# Nanobody substitutions against a Pseudomonas Arm DNA-binding domain-containing protein

Target, an Arm DNA-binding domain-containing protein from Pseudomonas: MPKLTAKLIENLKDYGKYDDGDGLRLVIRKSGKAWVLRYQLAGKRKEIGLGPYPHYGLKEARSRADTHRALIREGIDPLTESPLVF

Starting nanobody, numbered sequentially like the target: QVQLVESGGGSVQAGGSLRLSCAASGSSIGTYALAWFRQAPGKGREGVAVILLRTYYADAVKGRFTISQDNAKNTLYLQMNSLKPEDTAMYYCAARPLSSIRSFVIKLSDMDYWGQGTQVTVSS

This is the structural model for those sequences.
């Protein structure tokens, strides 16, 4: 599948899952549109929500996905770990 | 590249509520980790709430404060309910680009951009 564009997303109407690459998807359901990131950690496939579209646009979703991937590469599971603020 | 301006501070009696706003310009807040910090007189600056992919709160404010963002308005909020005299402080919004995040640990020194602060005073 080709990577998504902002113009393509504006015109998507059908329910389904639309890949942007490297596990990032826009998921369109009756309830709305949302970004998800599919990833693998410790041999298990996992999926985490990255927020609703259009509150997070394509640029913002990609940025959030990259941050999740950076954390996952360090062995941090964003589903189960919480930020600490000092 | 992002400029942050806080507003909504003021004086309120204990038990009251305030909503702080942090208007951002220059960049989309949707590409930043966002936080509220506070500093009481004579004390160090401490973290209050953060949005880093998800929301997290200091124990002292959990259940009373809510951090949120409105990307369409490019604005970060802090809803403060059930205010106590110990919440009296200068409140600052802060941002760090998501591209710079390498762990879930956010330190005061890690924040790249700051507002000038808004005063919150809670009287008994």
């Amino acid at each position: 599948m080709p990577k998504l564009t902002a113009k393509l997303i504006e015109n998507l109407k059908d329910y389904g899952k639309y890949d942007d690459g490297d596990g990032l998807r826009l998921v369109i359901r009756k309830s709305g549109k949302a970004w998800v990131l599919r990833y693998q950690l410790a041999g298990k496939r996992k999926e985490i929500g990255l927020g609703p579209y259009p509150h997070y646009g394509l640029k913002e979703a990609r940025s959030r996905a990259d941050t999740h991937r950076a954390l996952i590469r360090e062995g941090i599971d964003p589903l189960t770990e919480s930020p600490l603020v000092f | 590249q992002v400029q942050l301006v806080e507003s909504g501070g003021g004086s309120v009696q204990a038990g009251g509520s305030l909503r702080l706003s942090c208007a951002a310009s220059g960049s989309s807040i949707g590409t930043y980790a966002l936080a509220w910090f506070r500093q009481a007189p004579g004390k160090g600056r401490e973290g209050v709430a953060v949005i880093l992919l998800r929301t997290y709160y200091a124990d002292a404010v959990k259940g009373r404060f809510t951090i949120s963002q409105d990307n369409a308005k490019n604005t970060l909020y802090l809803q403060m309910n059930s205010l106590k005299p110990e919440d009296t402080a200068m409140y600052y919004c802060a941002a760090r680009p998501l591209s710079s995040i390498r762990s879930f640990v956010i330190k005061l020194s890690d924040m790249d951009y700051w507002g000038q602060g808004t005063q919150v005073t809670v009287s008994s």

All structures and binding outcomes here came from computational prediction rather than measurement.

## Leu53 to Arg

The first candidate changed the nanobody's Leu53 to Arg in CDR2, where leucine lay against the target's helical residues Thr67 and His68. The substitution was predicted to be unfavorable for binding, so the starting design remained the incumbent. No reliable complex emerged. A positive charge may have been unwelcome so close to the target's Arg64.

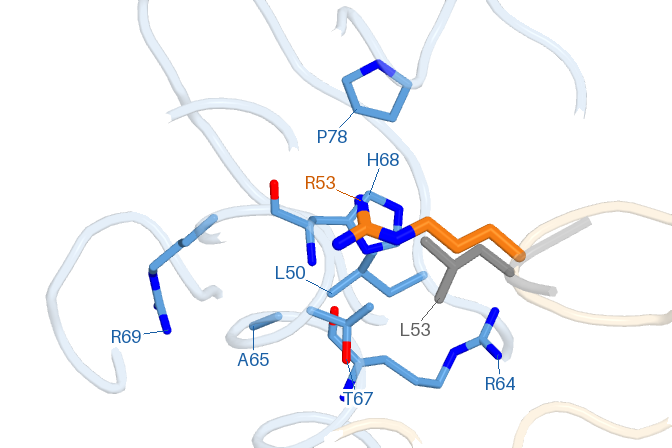
Leu53 to Arg, overlaid on the earlier design's pose near Arg64, Thr67 and His68, with the old side chain gray, the new one orange and target residues blue. In every panel, a dashed line is a polar contact in that particular model; the text follows the consensus of the predictions, so the two can differ.

## Leu53 to Ile

The next candidate changed Leu53 to Ile, at the same contact with the target's Thr67 and His68. This variant showed reduced predicted binding and could not be placed with confidence. Isoleucine is as large and as hydrophobic as leucine but branches closer to the backbone, which suggested that shape mattered here.

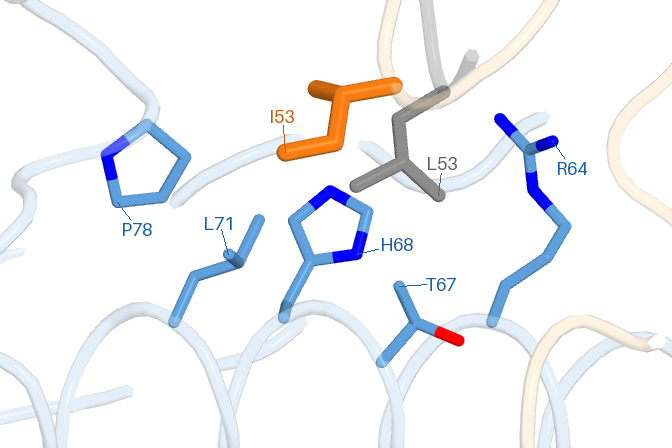
Leu53 to Ile, with the target's Arg64, Thr67 and His68.

## Leu108 to Phe

In CDR3, Leu108 formed a backbone hydrogen bond with the target's last residue, Phe86. When Leu108 to Phe was modeled, the complex was essentially unaffected, and the incumbent stayed. Phe108 kept no consistent contact with the target. Elsewhere, the nanobody's Leu98 reached target Ser63, while its Phe37 left target Val85. The lost bond, at the edge of the interface, probably contributed little.

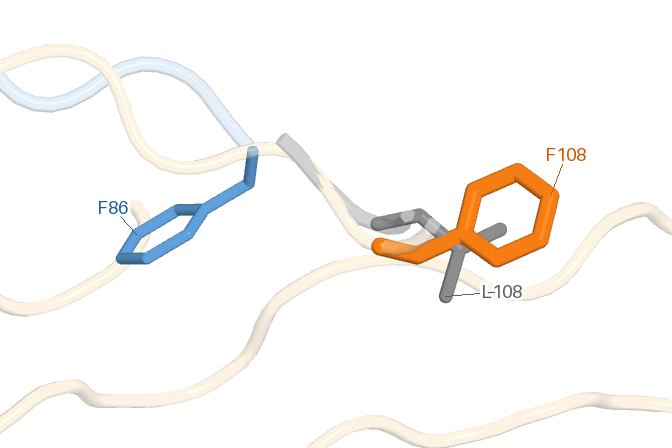
Leu108 to Phe, with the target's Phe86.

## Ile106 to Tyr

This candidate changed Ile106 to Tyr in CDR3, where the backbone was hydrogen bonded to that of the target's Leu84 and Phe86. The substitution was computed to be unfavorable for binding and left the pose uncertain. Branched residues such as isoleucine favor an extended backbone, and a bulky phenol may have disturbed this strand-like pairing.

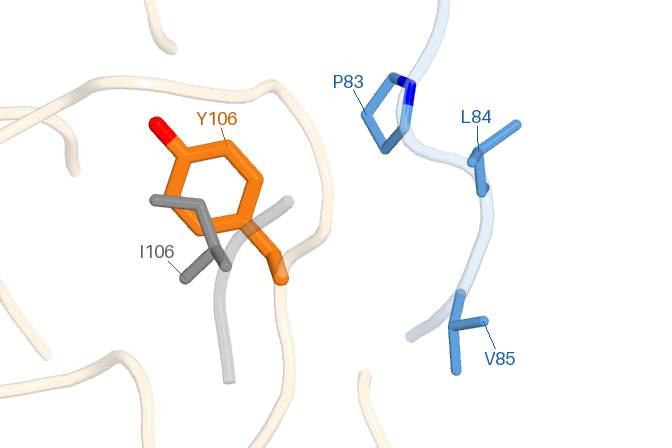
Ile106 to Tyr, with the target's Pro83, Leu84 and Val85.

## Ile101 to Val

Ile101 to Val shortened a CDR3 side chain that rested on the target's Thr67. The variant showed roughly unchanged predicted binding and was not carried forward. Valine still touched Thr67, so the extra carbon of isoleucine appeared to add little.

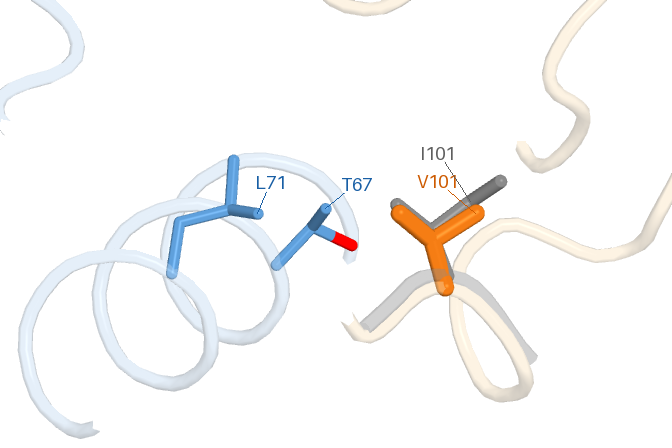
Ile101 to Val, with the target's Thr67 and Leu71.

## Leu53 to Phe

Leu53 to Phe put an aromatic ring where leucine had met the target's Thr67 and His68. In the model, the complex was greatly stabilized, and this candidate became the incumbent.

Phe53 kept both contacts and added the target's Arg64. A flat, uncharged ring can lie against histidine and along an arginine side chain, so it probably covered this helical face more fully. The nanobody's Tyr56 and Arg102 also gained contacts with target Leu84 and Ala70, respectively, while its Thr31 lost target Lys59.

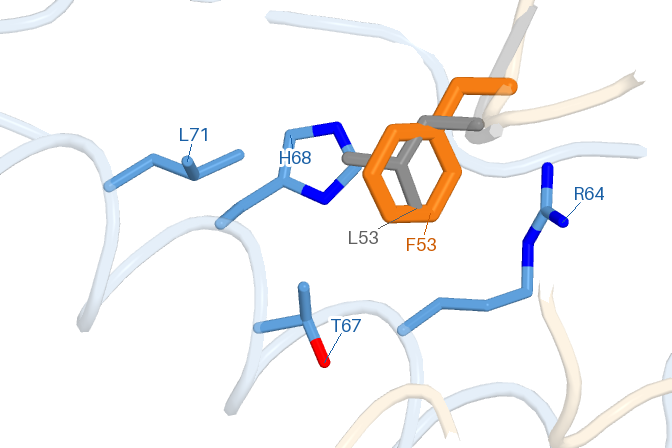
Leu53 to Phe, with the target's Arg64, Thr67 and His68.

## Ile101 to Trp

On the new incumbent, Ile101 to Trp enlarged the CDR3 residue touching the target's Thr67. This was predicted to be highly unfavorable for binding, and no dependable pose was found. Since valine had been tolerated, the likely explanation was a space that fitted a compact side chain but not an indole.

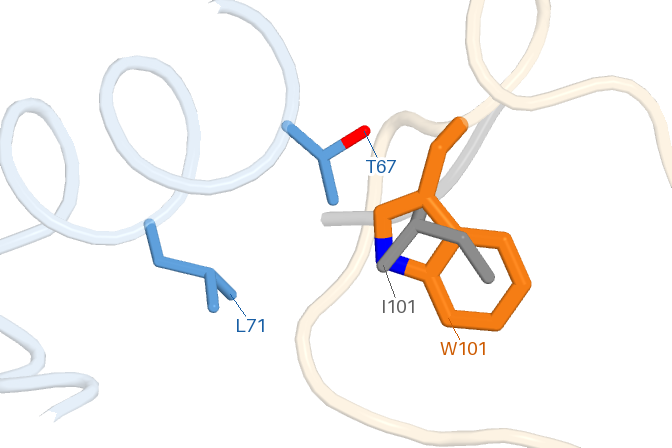
Ile101 to Trp, with the target's Thr67 and Leu71.

## Phe53 to Val

Phe53 to Val replaced the ring spanning the target's Arg64, Thr67 and His68. The variant showed sharply reduced predicted binding, with no well-defined complex. Valine was probably too short to cover that surface, and it shared the early branching of isoleucine, which had also fared poorly.

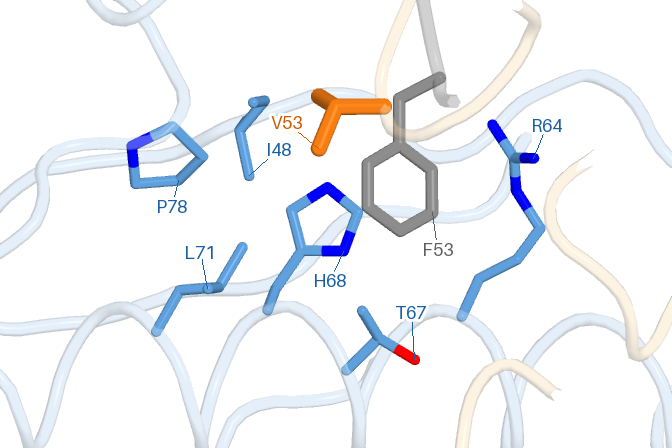
Phe53 to Val, with the target's Arg64, Thr67 and His68.

## Arg54 to Gly

In CDR2, Arg54 made hydrogen bonds to the backbone of the target's Pro78 and Leu79. When Arg54 to Gly was modeled, the complex was destabilized, and the incumbent was retained. Glycine only grazed target Pro83, and the nanobody's Ile106 lost contact with target Val85. Arginine's long reach and hydrogen bond donors suit exposed loop carbonyls, so removing it likely released an anchor.

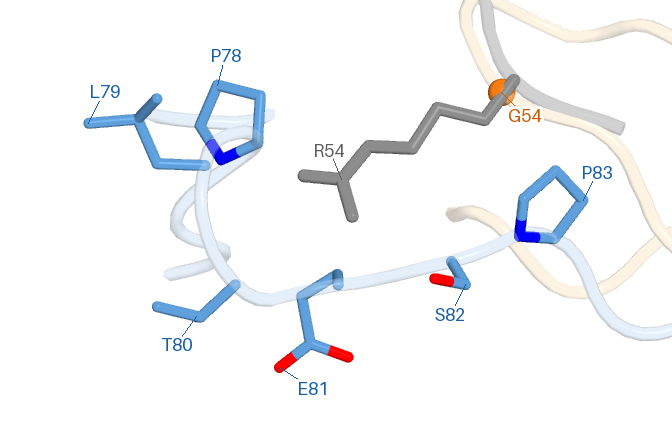
Arg54 to Gly, with the target's loop from Pro78 to Pro83.

## Phe104 to Ile

This candidate changed Phe104 to Ile in CDR3. The ring had nestled among the target's Leu71, Ile76, Pro78, Glu81, Ser82 and Pro83, with a backbone hydrogen bond to Leu84. The substitution was expected to be strongly unfavorable for binding.

Isoleucine kept the backbone bond but no longer reached Ile76, Pro78 or Pro83, while the nanobody's Leu98 picked up target Ser63. The smaller side chain apparently left a largely hydrophobic pocket underfilled.

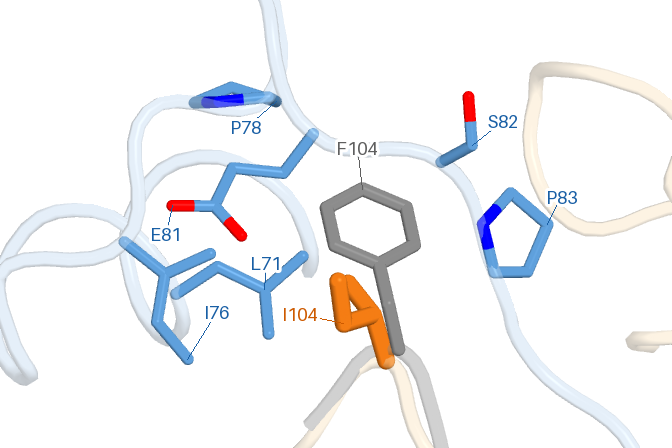
Phe104 to Ile, with the target's Leu71, Ile76, Pro78 and Pro83.

## Phe53 to Pro

Phe53 to Pro again altered the residue facing the target's Arg64, Thr67 and His68. This variant showed much weaker predicted binding and had no trustworthy pose. Proline lacks phenylalanine's reach and restricts the backbone, so it may have both uncovered the helix and distorted CDR2.

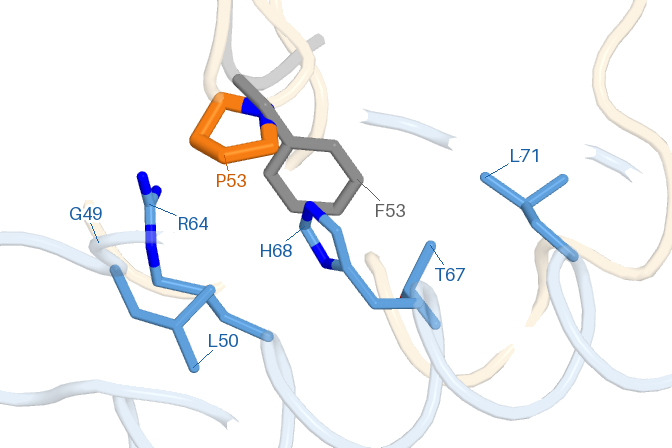
Phe53 to Pro, with the target's Arg64, Thr67 and His68.

## Arg102 to Tyr

In CDR3, Arg102 leaned on the target's Ala70. With Arg102 to Tyr, the modeled complex was severely destabilized, and the nanobody could not be positioned reliably. That modest contact did not explain so large an effect, although a rigid ring may have fitted less easily than a flexible, charged chain.

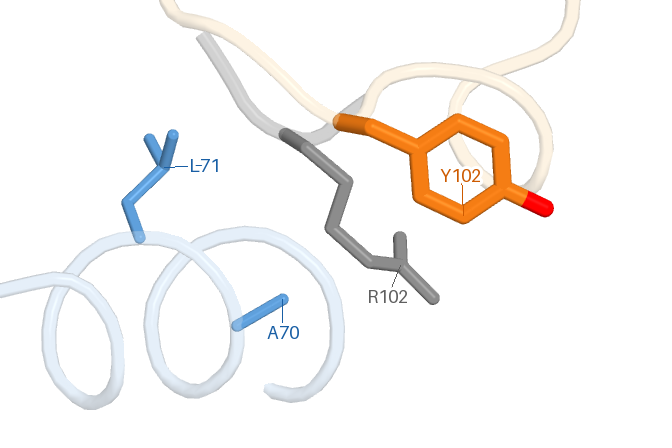
Arg102 to Tyr, with the target's Ala70 and Leu71.

## Tyr56 to Trp

Tyr56 to Trp enlarged a CDR2 residue that lay across the target's Pro83, Leu84 and Val85. The substitution was predicted to be highly favorable for binding, and the candidate became the incumbent, retaining Phe53.

Tryptophan touched the same residues, and the nanobody's Val50 lost its contact with target Pro83, so new partners did not account for the gain. The broader indole may simply have covered this nonpolar stretch better.

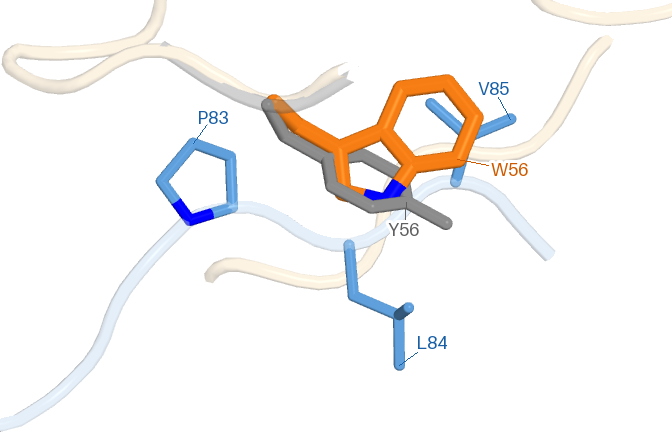
Tyr56 to Trp, with the target's Pro83, Leu84 and Val85.

## Trp56 to Leu

Trp56 to Leu put an aliphatic side chain over the same target residues, Pro83 to Val85. The variant showed greatly reduced predicted binding and was set aside.

Leucine kept Leu84 and Val85 but lost Pro83. The nanobody also lost hydrogen bonds from Arg54 to target Leu79 and from the Asn71 backbone to target His55, plus the contact of Ile106 with target Val85. The order of tryptophan, tyrosine and leucine suggested that a broad aromatic face mattered, perhaps because such rings stack well on proline.

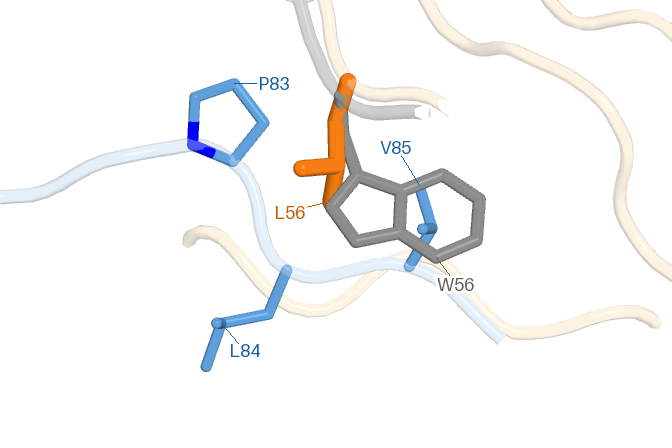
Trp56 to Leu, with the target's Pro83, Leu84 and Val85.

## Leu98 to Phe

In CDR3, Leu98 touched the target's Arg64 and hydrogen bonded to Thr67 through its own backbone. When Leu98 to Phe was modeled, the complex was strongly destabilized, and no convincing pose remained. With the nanobody's Phe53 already against those residues, another ring may have been hard to accommodate.

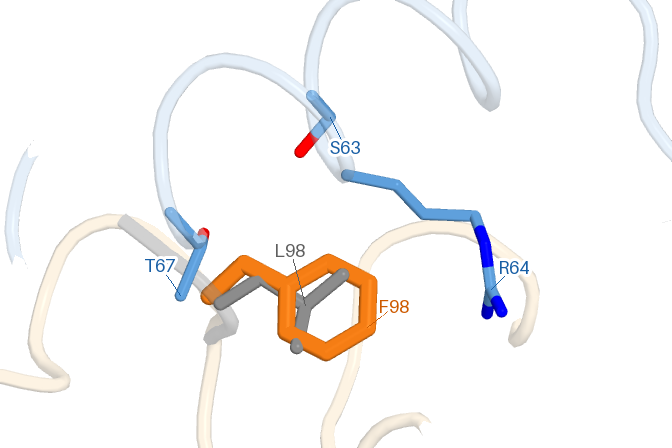
Leu98 to Phe, with the target's Ser63, Arg64 and Thr67.

## Leu98 to Tyr

Leu98 to Tyr placed a phenol at the same contact with the target's Arg64 and Thr67. This was computed to be very unfavorable for binding, and the incumbent stood.

Tyrosine nevertheless kept leucine's interactions, added packing on Ser63 and Thr67, and hydrogen bonded to Arg64. The nanobody's Asn71 traded a backbone hydrogen bond to target His55 for one from its side chain. These contacts did not explain the decline, but the failure of both rings suggested a poor fit for aromatic bulk.

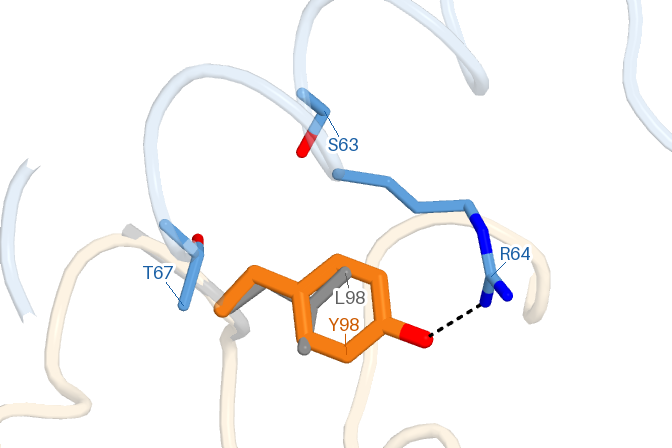
Leu98 to Tyr, with the target's Ser63, Arg64 and Thr67.

## The resulting design

The best design carried Leu53 to Phe and Tyr56 to Trp. It had a confidently modeled interface and was predicted to bind far better than the starting nanobody.

Final sequence: QVQLVESGGGSVQAGGSLRLSCAASGSSIGTYALAWFRQAPGKGREGVAVILFRTWYADAVKGRFTISQDNAKNTLYLQMNSLKPEDTAMYYCAARPLSSIRSFVIKLSDMDYWGQGTQVTVSS

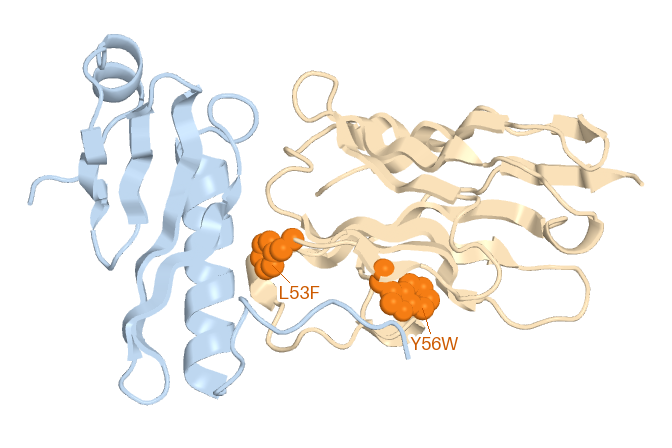
The whole final complex, with the target pale blue, the nanobody pale orange and the side chains that differ from the start as orange spheres.

## What the predictions favored against this target

The predictions favored aromatic side chains at three nanobody positions: Phe53 against the target's Arg64, Thr67 and His68; Trp56 over its Pro83 to Val85; and Phe104 in the pocket lined by its Leu71, Ile76, Pro78 and Pro83. Every nonaromatic replacement tried at these positions weakened predicted binding.

Hydrogen bonds complemented this packing. The nanobody's Arg54, favored over glycine, reached the target backbone at Pro78, Leu79 and Glu81, while the backbones of Phe104 and Ile106 paired with the target's last residues. The nanobody's Ser28 and Asn71 bonded to target Glu60 and His55, respectively, although neither was varied.

Elsewhere in CDR3, the predictions favored leucine at 98, isoleucine or valine at 101, arginine at 102 and isoleucine at 106, and they argued against the rings tried at each. Position 108 accepted either leucine or phenylalanine. Aromatic surface thus helped only at particular sites, and extra contacts alone did not ensure better predicted binding.